Student: The target is 4-hydroxybenzoyl-CoA thioesterase from Actinomycetes: MTVDPRSLTRADFPEMQRVTTRWADNDMYGHLNNAVYYELFDSVLNAWLIRETGTDETTTSTLGVVAESSCRFYAELAYPHPVDVGVRVERVGTKSVTFAFGLFADGSDDIAAHGLWAQVYIDRAGRHSVPIPDDVRAVVERTLAAQP

The starting minibinder is: SGDYEMRFPRMEGADGDDDVDFPAEGIRESMLRHFREVLEEASASEEYQVRQLFQFALRIVDYTQRKGLLDADQAAELKRELQAILDDWLRRNR

Co-folded model of the target and the binder:
């Protein structure tokens, strides 16, 4: 992907979820703790995949593990303002999916943070990488094909 | 601009479709190696970013434990090792 993350807008993310913030999400300087962004992305991604596949991975022999994560921060976010979290698919491999996340302050189309997650699918018991499960593959491939 | 990036690899080779294993020891080694490497390059003026990366790493350990890839003792040991790396860096930069 060669798109500058700062140029992304809400329209670039096929999935968008509004998340309320909590008092404890702010650090002592009054801004959303950077570690909370990981929790937001995790919650939104899992909720989206459960909705689209009908399967919660806690009951399956295959699970997605974030093998590498990064986030760039462009603007401060803070409780009590809600945030909108966008999900985009950047790449679909045989055993991995790269997801992108966009964080937007309520009322703004300017991206405040951009996350990249390389998620690898593994056998839970054997802990080795396996191909993306068919139901997940169907979701991410159709999402990638439909994205702007 | 105030761009700031937080990055944490957990498993080597994950950026491709190569076969990889996710044993607890491999996860531990990868996280410790990355944290040491980042801190080696960080200047004393970047203490805030170093502390934020440490908090991020702790959340990743919690997530990894929740996924069943680390048991409670392994997670606690890894957190203690990450803390020791941070403490050493803080000492060296005072």
């Amino acid at each position: 992907m060669t798109v500058d993350p700062r140029s992304l807008t809400r329209a670039d993310f096929p999935e968008m979820q509004r998340v309320t913030t909590r008092w404890a999400d702010n650090d002592m300087y009054g801004h959303l703790n950077n570690a909370v962004y990981y929790e937001l992305f995790d919650s939104v991604l899992n909720a989206w995949l459960i909705r689209e596949t009908g399967t919660d991975e806690t009951t399956t022999s295959t699970l997605g593990v974030v093998a590498e994560s990064s986030c760039r921060f462009y603007a401060e976010l803070a409780y009590p303002h809600p945030v909108d979290v966008g999900v985009r698919v950047e790449r679909v491999g045989t055993k991995s999916v790269t997801f992108a996340f966009g964080l937007f302050a309520d009322g703004s189309d300017d991206i405040a943070a951009h996350g990249l997650w390389a998620q690898v699918y593994i056998d839970r018991a054997g802990r080795h990488s396996v191909p993306i499960p068919d139901d997940v593959r169907a979701v991410v491939e159709r999402t990638l094909a439909a994205q702007p | 601009s105030g761009d700031y990036e937080m990055r944490f690899p957990r498993m080597e080779g994950a950026d491709g479709d190569d076969d990889v294993d996710f044993p607890a020891e491999g996860i531990r080694e990868s996280m410790l190696r990355h944290f040491r490497e980042v801190l080696e390059e960080a200047s004393a003026s970047e203490e805030y970013q170093v502390r934020q990366l440490f908090q991020f790493a702790l959340r990743i350990v919690d997530y990894t434990q929740r996924k069943g890839l680390l048991d409670a003792d392994q997670a606690a040991e890894l957190k203690r090792e990450l803390q020791a790396i941070l403490d050493d860096w803080l000492r060296r930069n005072r």

Tutor: Every structure and every effect on binding here is computed rather than measured.

Student: The first design is P9L/F56V. The binder's strand residue P9 touches target E68, and its helix residue F56 touches target Y38. What does the pair do to the strength of the complex?

Tutor: It greatly strengthens the predicted complex, so this becomes the working design. L9 meets target A67 and forms a backbone hydrogen bond with S69, while V56 fits against target N34, A35 and Y38. Binder R10 also gains a salt bridge to target E68. Leucine supplies the backbone NH that proline lacks, which probably helps strand pairing, though either edit could contribute.

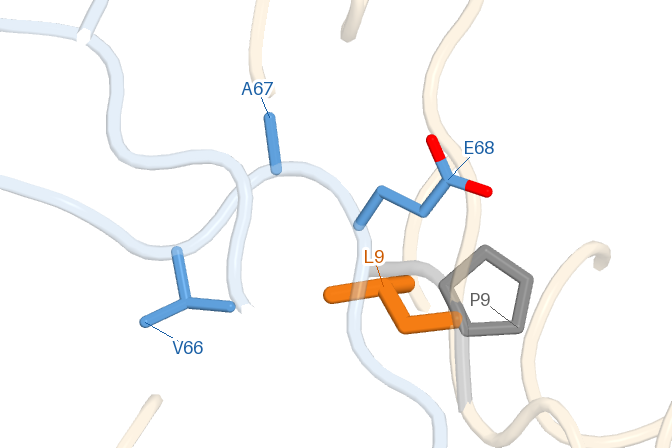
P9L beside target V66, A67 and E68, with the old side chain gray, the new one orange and target residues blue. These views use one predicted model apiece and draw its polar contacts as dashes; the text counts only contacts that most of the models share.

Student: Binder F8 lies against target S70 and C71, and K67, on the second helix, forms a salt bridge with target E57. What is the expected outcome of F8M/K67M?

Tutor: Probably much diminished binding. M8 keeps its backbone bond to target S69 but loses the ring's packing. M67 still touches target L63 but gives up the salt bridge and a hydrogen bond to G64. Either loss could be responsible.

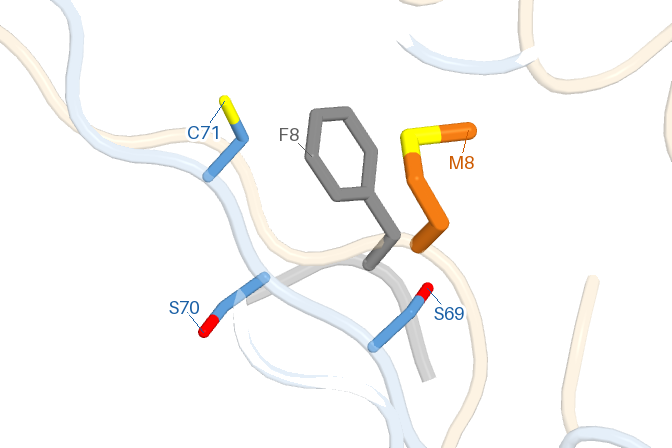
F8M beside target S69, S70 and C71.

Student: Binder R10 and loop residue D19 form salt bridges with target E68 and K95, respectively. Is R10Q/D19P a stronger binder than the working design?

Tutor: No, it is predicted to be far weaker. Q10 still touches target E68, and P19 only grazes target S129. Both bridges vanish, suggesting that at least one of these charges matters.

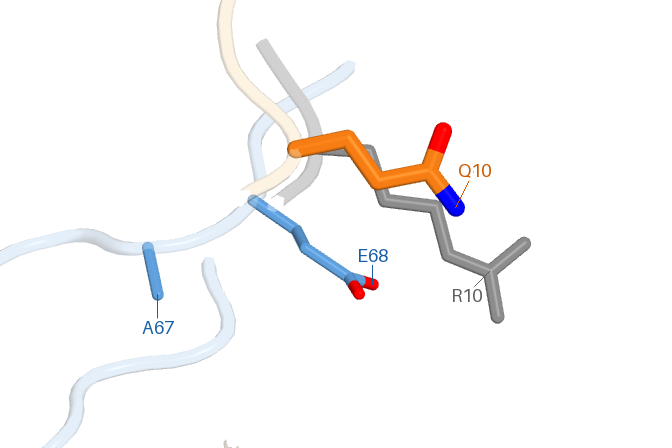
R10Q near target A67 and E68.

Student: What does M6W/K67Y do to the complex? Binder M6 pairs its backbone with target C71, and K67 reaches target E57, L63 and G64.

Tutor: It weakens it sharply in the model. W6 spreads across target Y38, S69 through C71, and F73, while Y67 switches to target D42 and V65. The extra contacts may not repay the lost salt bridge, or tryptophan's bulk may disturb the strand, where binder L9 loses its bond to target S69.

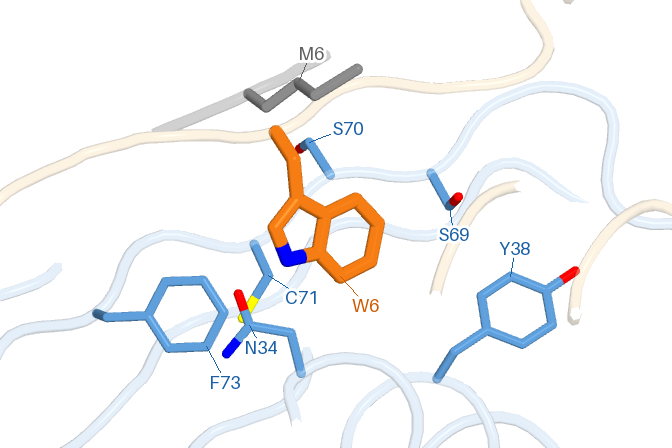
M6W among target N34, Y38, S69, S70, C71 and F73.

Student: What should I expect from F8L alone, replacing the ring that rests on target S70 and C71?

Tutor: Probably much poorer binding. L8 keeps the backbone bond and touches target S69 and S70, but no longer C71. Since leucine is also hydrophobic, this site seems to need phenylalanine's reach or flat shape.

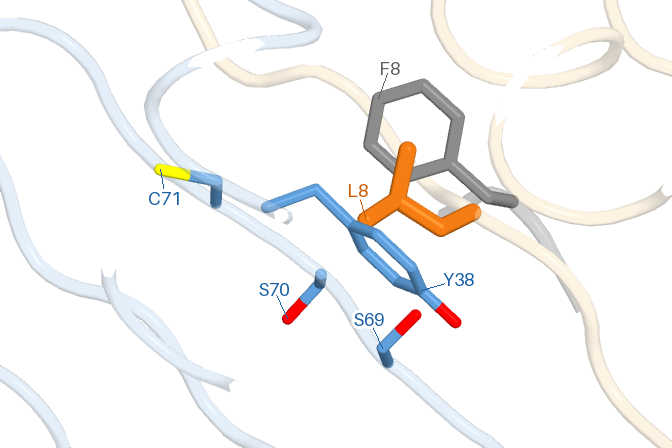
F8L beside target Y38, S69, S70 and C71.

Student: F8P/F22Y changes that ring again, along with a binder loop residue nestled against target V65, A67, V120 and I122. Is it stronger than the working design?

Tutor: No, weaker by prediction. P8 touches target Y38 and S69 but loses the backbone bond, and Y22 retains only I122 from its target patch. Proline probably interrupts strand pairing, and a hydroxyl may suit that greasy patch poorly, but the effects aren't separated.

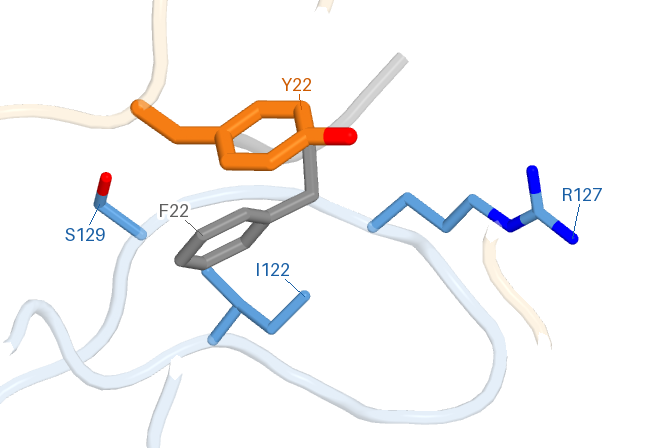
F22Y near target I122, R127 and S129, with the old binder laid onto the new pose.

Student: On the binder's second helix, Q52 hydrogen-bonds to target D27 and N34, and V56 touches target N34, A35 and Y38. How does Q52F/V56R affect the complex?

Tutor: It is predicted to weaken it severely. The binder cannot be placed reliably, so the new contacts are unknown. Crowding by the larger side chains is only a guess.

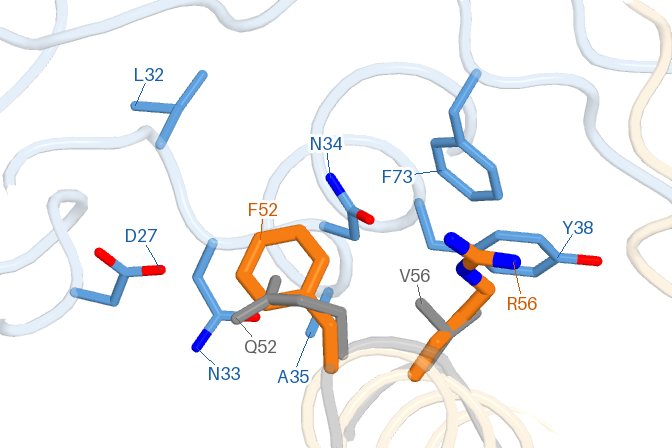
Q52F/V56R laid onto the earlier design's pose, near target D27, N34, A35 and Y38.

Student: Binder loop residue D3 forms a salt bridge with target R6 and touches Y74. What is the expected outcome of D3F/Q52E, which also replaces the glutamine bonded to target D27 and N34?

Tutor: Probably a large drop in binding. F3 lies against target R72 and Y74 without the bridge. E52 loses glutamine's hydrogen bonds and brings a negative charge close to target D27, so repulsion may add to the cost.

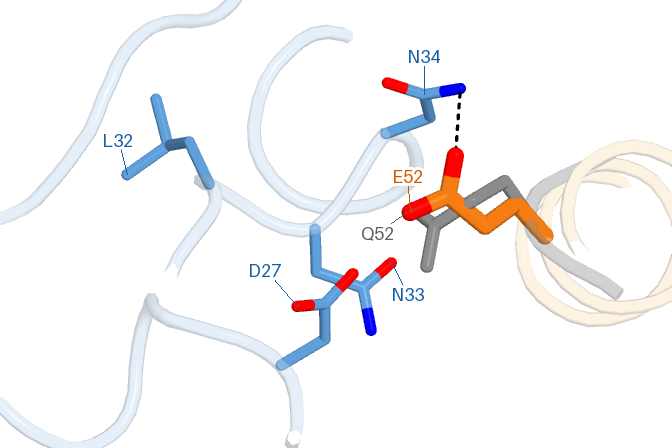
Q52E beside target D27, L32, N33 and N34.

Student: Does D3V alone, at that same contact with target R6 and Y74, bind more strongly than the working design?

Tutor: No, its computed binding is weaker. V3 keeps the contact with target Y74 but cannot pair with R6, which suggests the negative charge is useful.

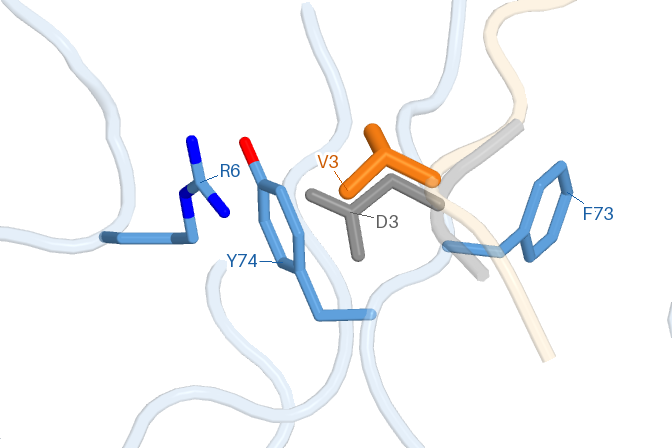
D3V near target R6, F73 and Y74.

Student: Binder strand residue E5 has a salt bridge with target R72. What does E5K do to the complex's strength?

Tutor: Nothing notable in the prediction, and E5 stays. K5 still lies along target R72 despite their like charges, so this bridge appears dispensable.

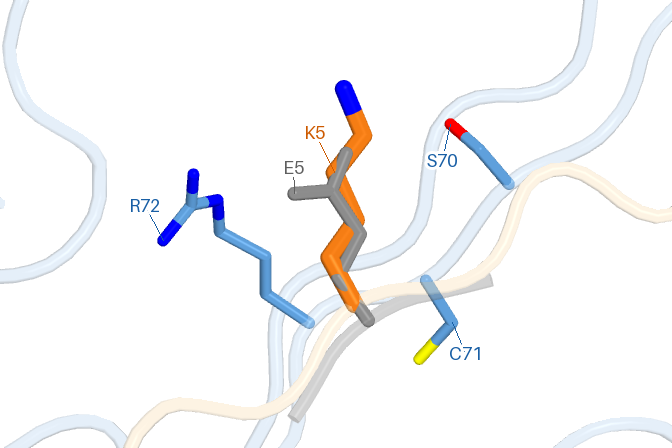
E5K beside target S70, C71 and R72.

Student: Binder L9 touches target A67 and bonds to the S69 backbone. What is expected of L9V?

Tutor: Probably diminished binding. V9 touches target E68 instead, the backbone bond disappears, and binder R10 loses its salt bridge. This resembles the arrangement with proline, so a backbone NH seems insufficient; leucine's shape may help seat the strand.

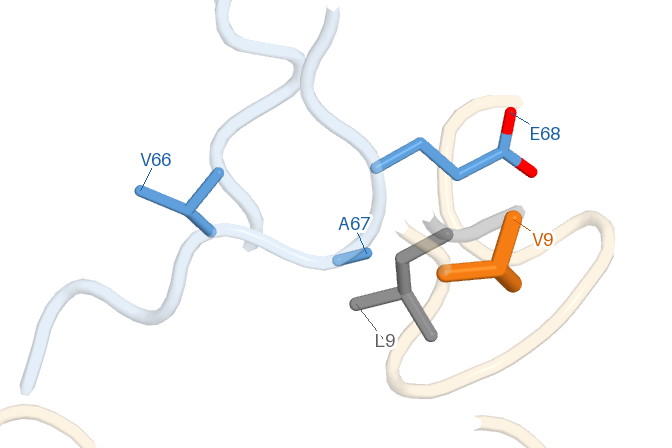
L9V beside target V66, A67 and E68.

Student: T64, on the binder's second helix, makes no lasting contact with the target. Is T64Y stronger than the working design?

Tutor: Yes, it is predicted to be stronger, and it becomes the working design. Y64 rests on target V65 and hydrogen-bonds to the V66 backbone. Tyrosine likely spans a gap that threonine cannot, offering both a ring and a hydroxyl.

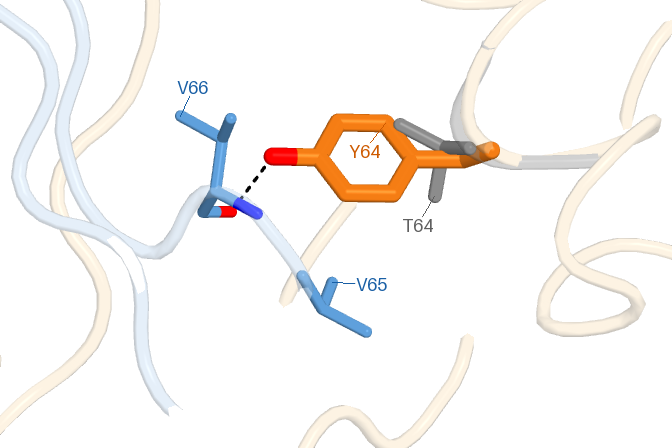
T64Y beside target V65 and V66.

Student: Binder strand residue R7 forms a salt bridge with target E68, and loop residue D17 hydrogen-bonds to target T94. What does R7T/D17H do to the complex?

Tutor: It strengthens the modelled complex, and both edits join the working design. T7 only brushes target S69 and S70, while H17 hydrogen-bonds to target E68 and touches A118. Binder F8 also gains contact with target Y38 and F41. Histidine may suit the acidic E68 better than aspartate would, though this pair alone cannot assign credit.

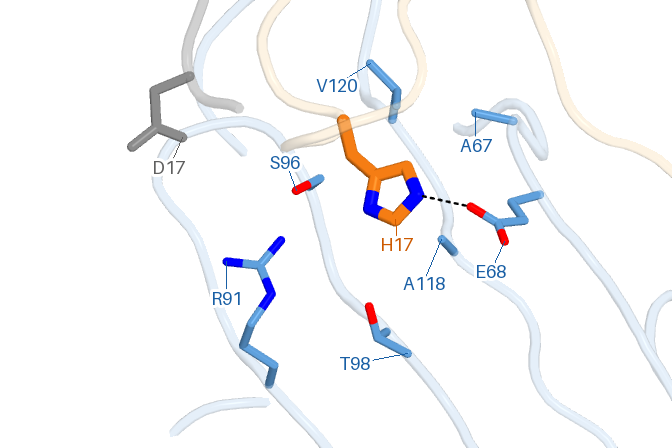
D17H near target E68, R91, S96 and A118, with the old binder laid onto the new pose.

Student: Neither L39, in the binder's first helix, nor loop residue S43 touches the target consistently. What is the expected outcome of L39A/S43D?

Tutor: Probably unchanged binding, and neither edit is kept. A39 and D43 also make no lasting target contact, which likely explains it.

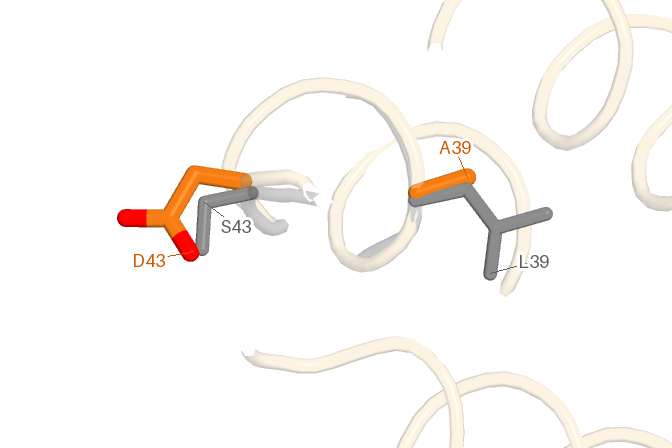
L39A/S43D, with no target residue close enough to draw.

Student: Binder loop residue M11 touches target A67 and pairs with its backbone. Is M11R stronger than the working design?

Tutor: No, about equivalent by prediction, so M11 stays. R11 preserves both interactions, perhaps because arginine's long stem can stand in for methionine.

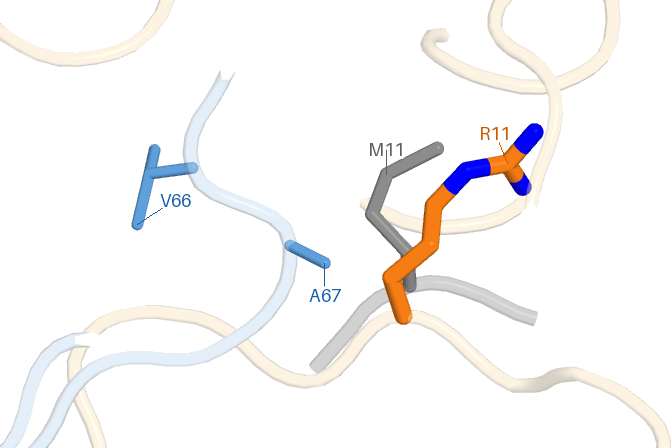
M11R beside target V66 and A67.

Student: Binder T7 only skims target S69 and S70. What does restoring arginine with T7R do to the complex?

Tutor: Nothing notable to its computed strength, so T7 stays. R7 makes the same glancing contacts, without regaining its bridge to target E68. That points to D17H as the likely source of the earlier gain.

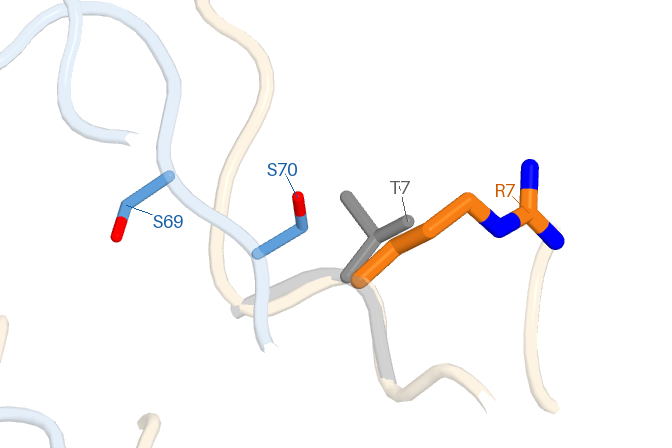
T7R near target S69 and S70.

Student: Which design is best overall?

Tutor: The one carrying R7T/P9L/D17H/F56V/T64Y, which has a confidently modelled interface and is predicted to bind far better than the start: SGDYEMTFLRMEGADGHDDVDFPAEGIRESMLRHFREVLEEASASEEYQVRQLFQVALRIVDYYQRKGLLDADQAAELKRELQAILDDWLRRNR

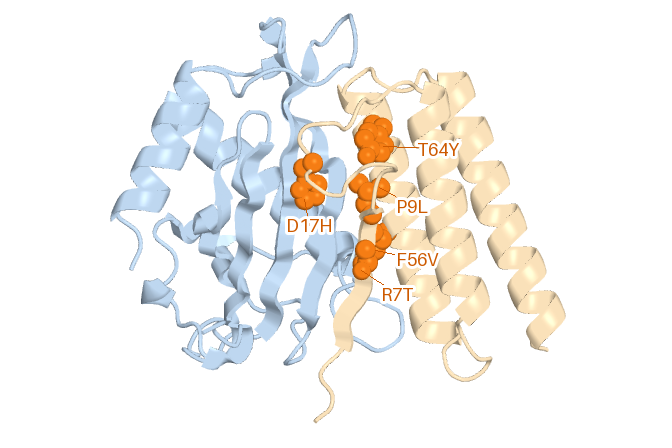
The final complex, with the target pale blue, the binder pale orange and side chains that differ from the start as orange spheres.

Student: What does this target want from a binder?

Tutor: The predictions favor a binder strand that pairs with the target backbone from A67 to F73, with phenylalanine at 8 and leucine at 9. In the binder's loops, they favor an acid at 3 for target R6, histidine at 17 for target E68, and probably a nonpolar ring at 22. On the second helix, they favor tyrosine at 64, reaching target V65 and V66. Neutral Q52, compact V56 and the charges of R10, D19 and K67 also look worth keeping in the binder, though that evidence comes from paired edits.

Binder positions 5, 7 and 11 tolerate the alternatives tried, so not every salt bridge is essential. The predictions argue against removing the ring at 8, using valine at 9 or losing the charge at 3, and, less certainly, against proline at 8 or 9, an acid facing target D27, or bulky replacements at 6, 52 and 56.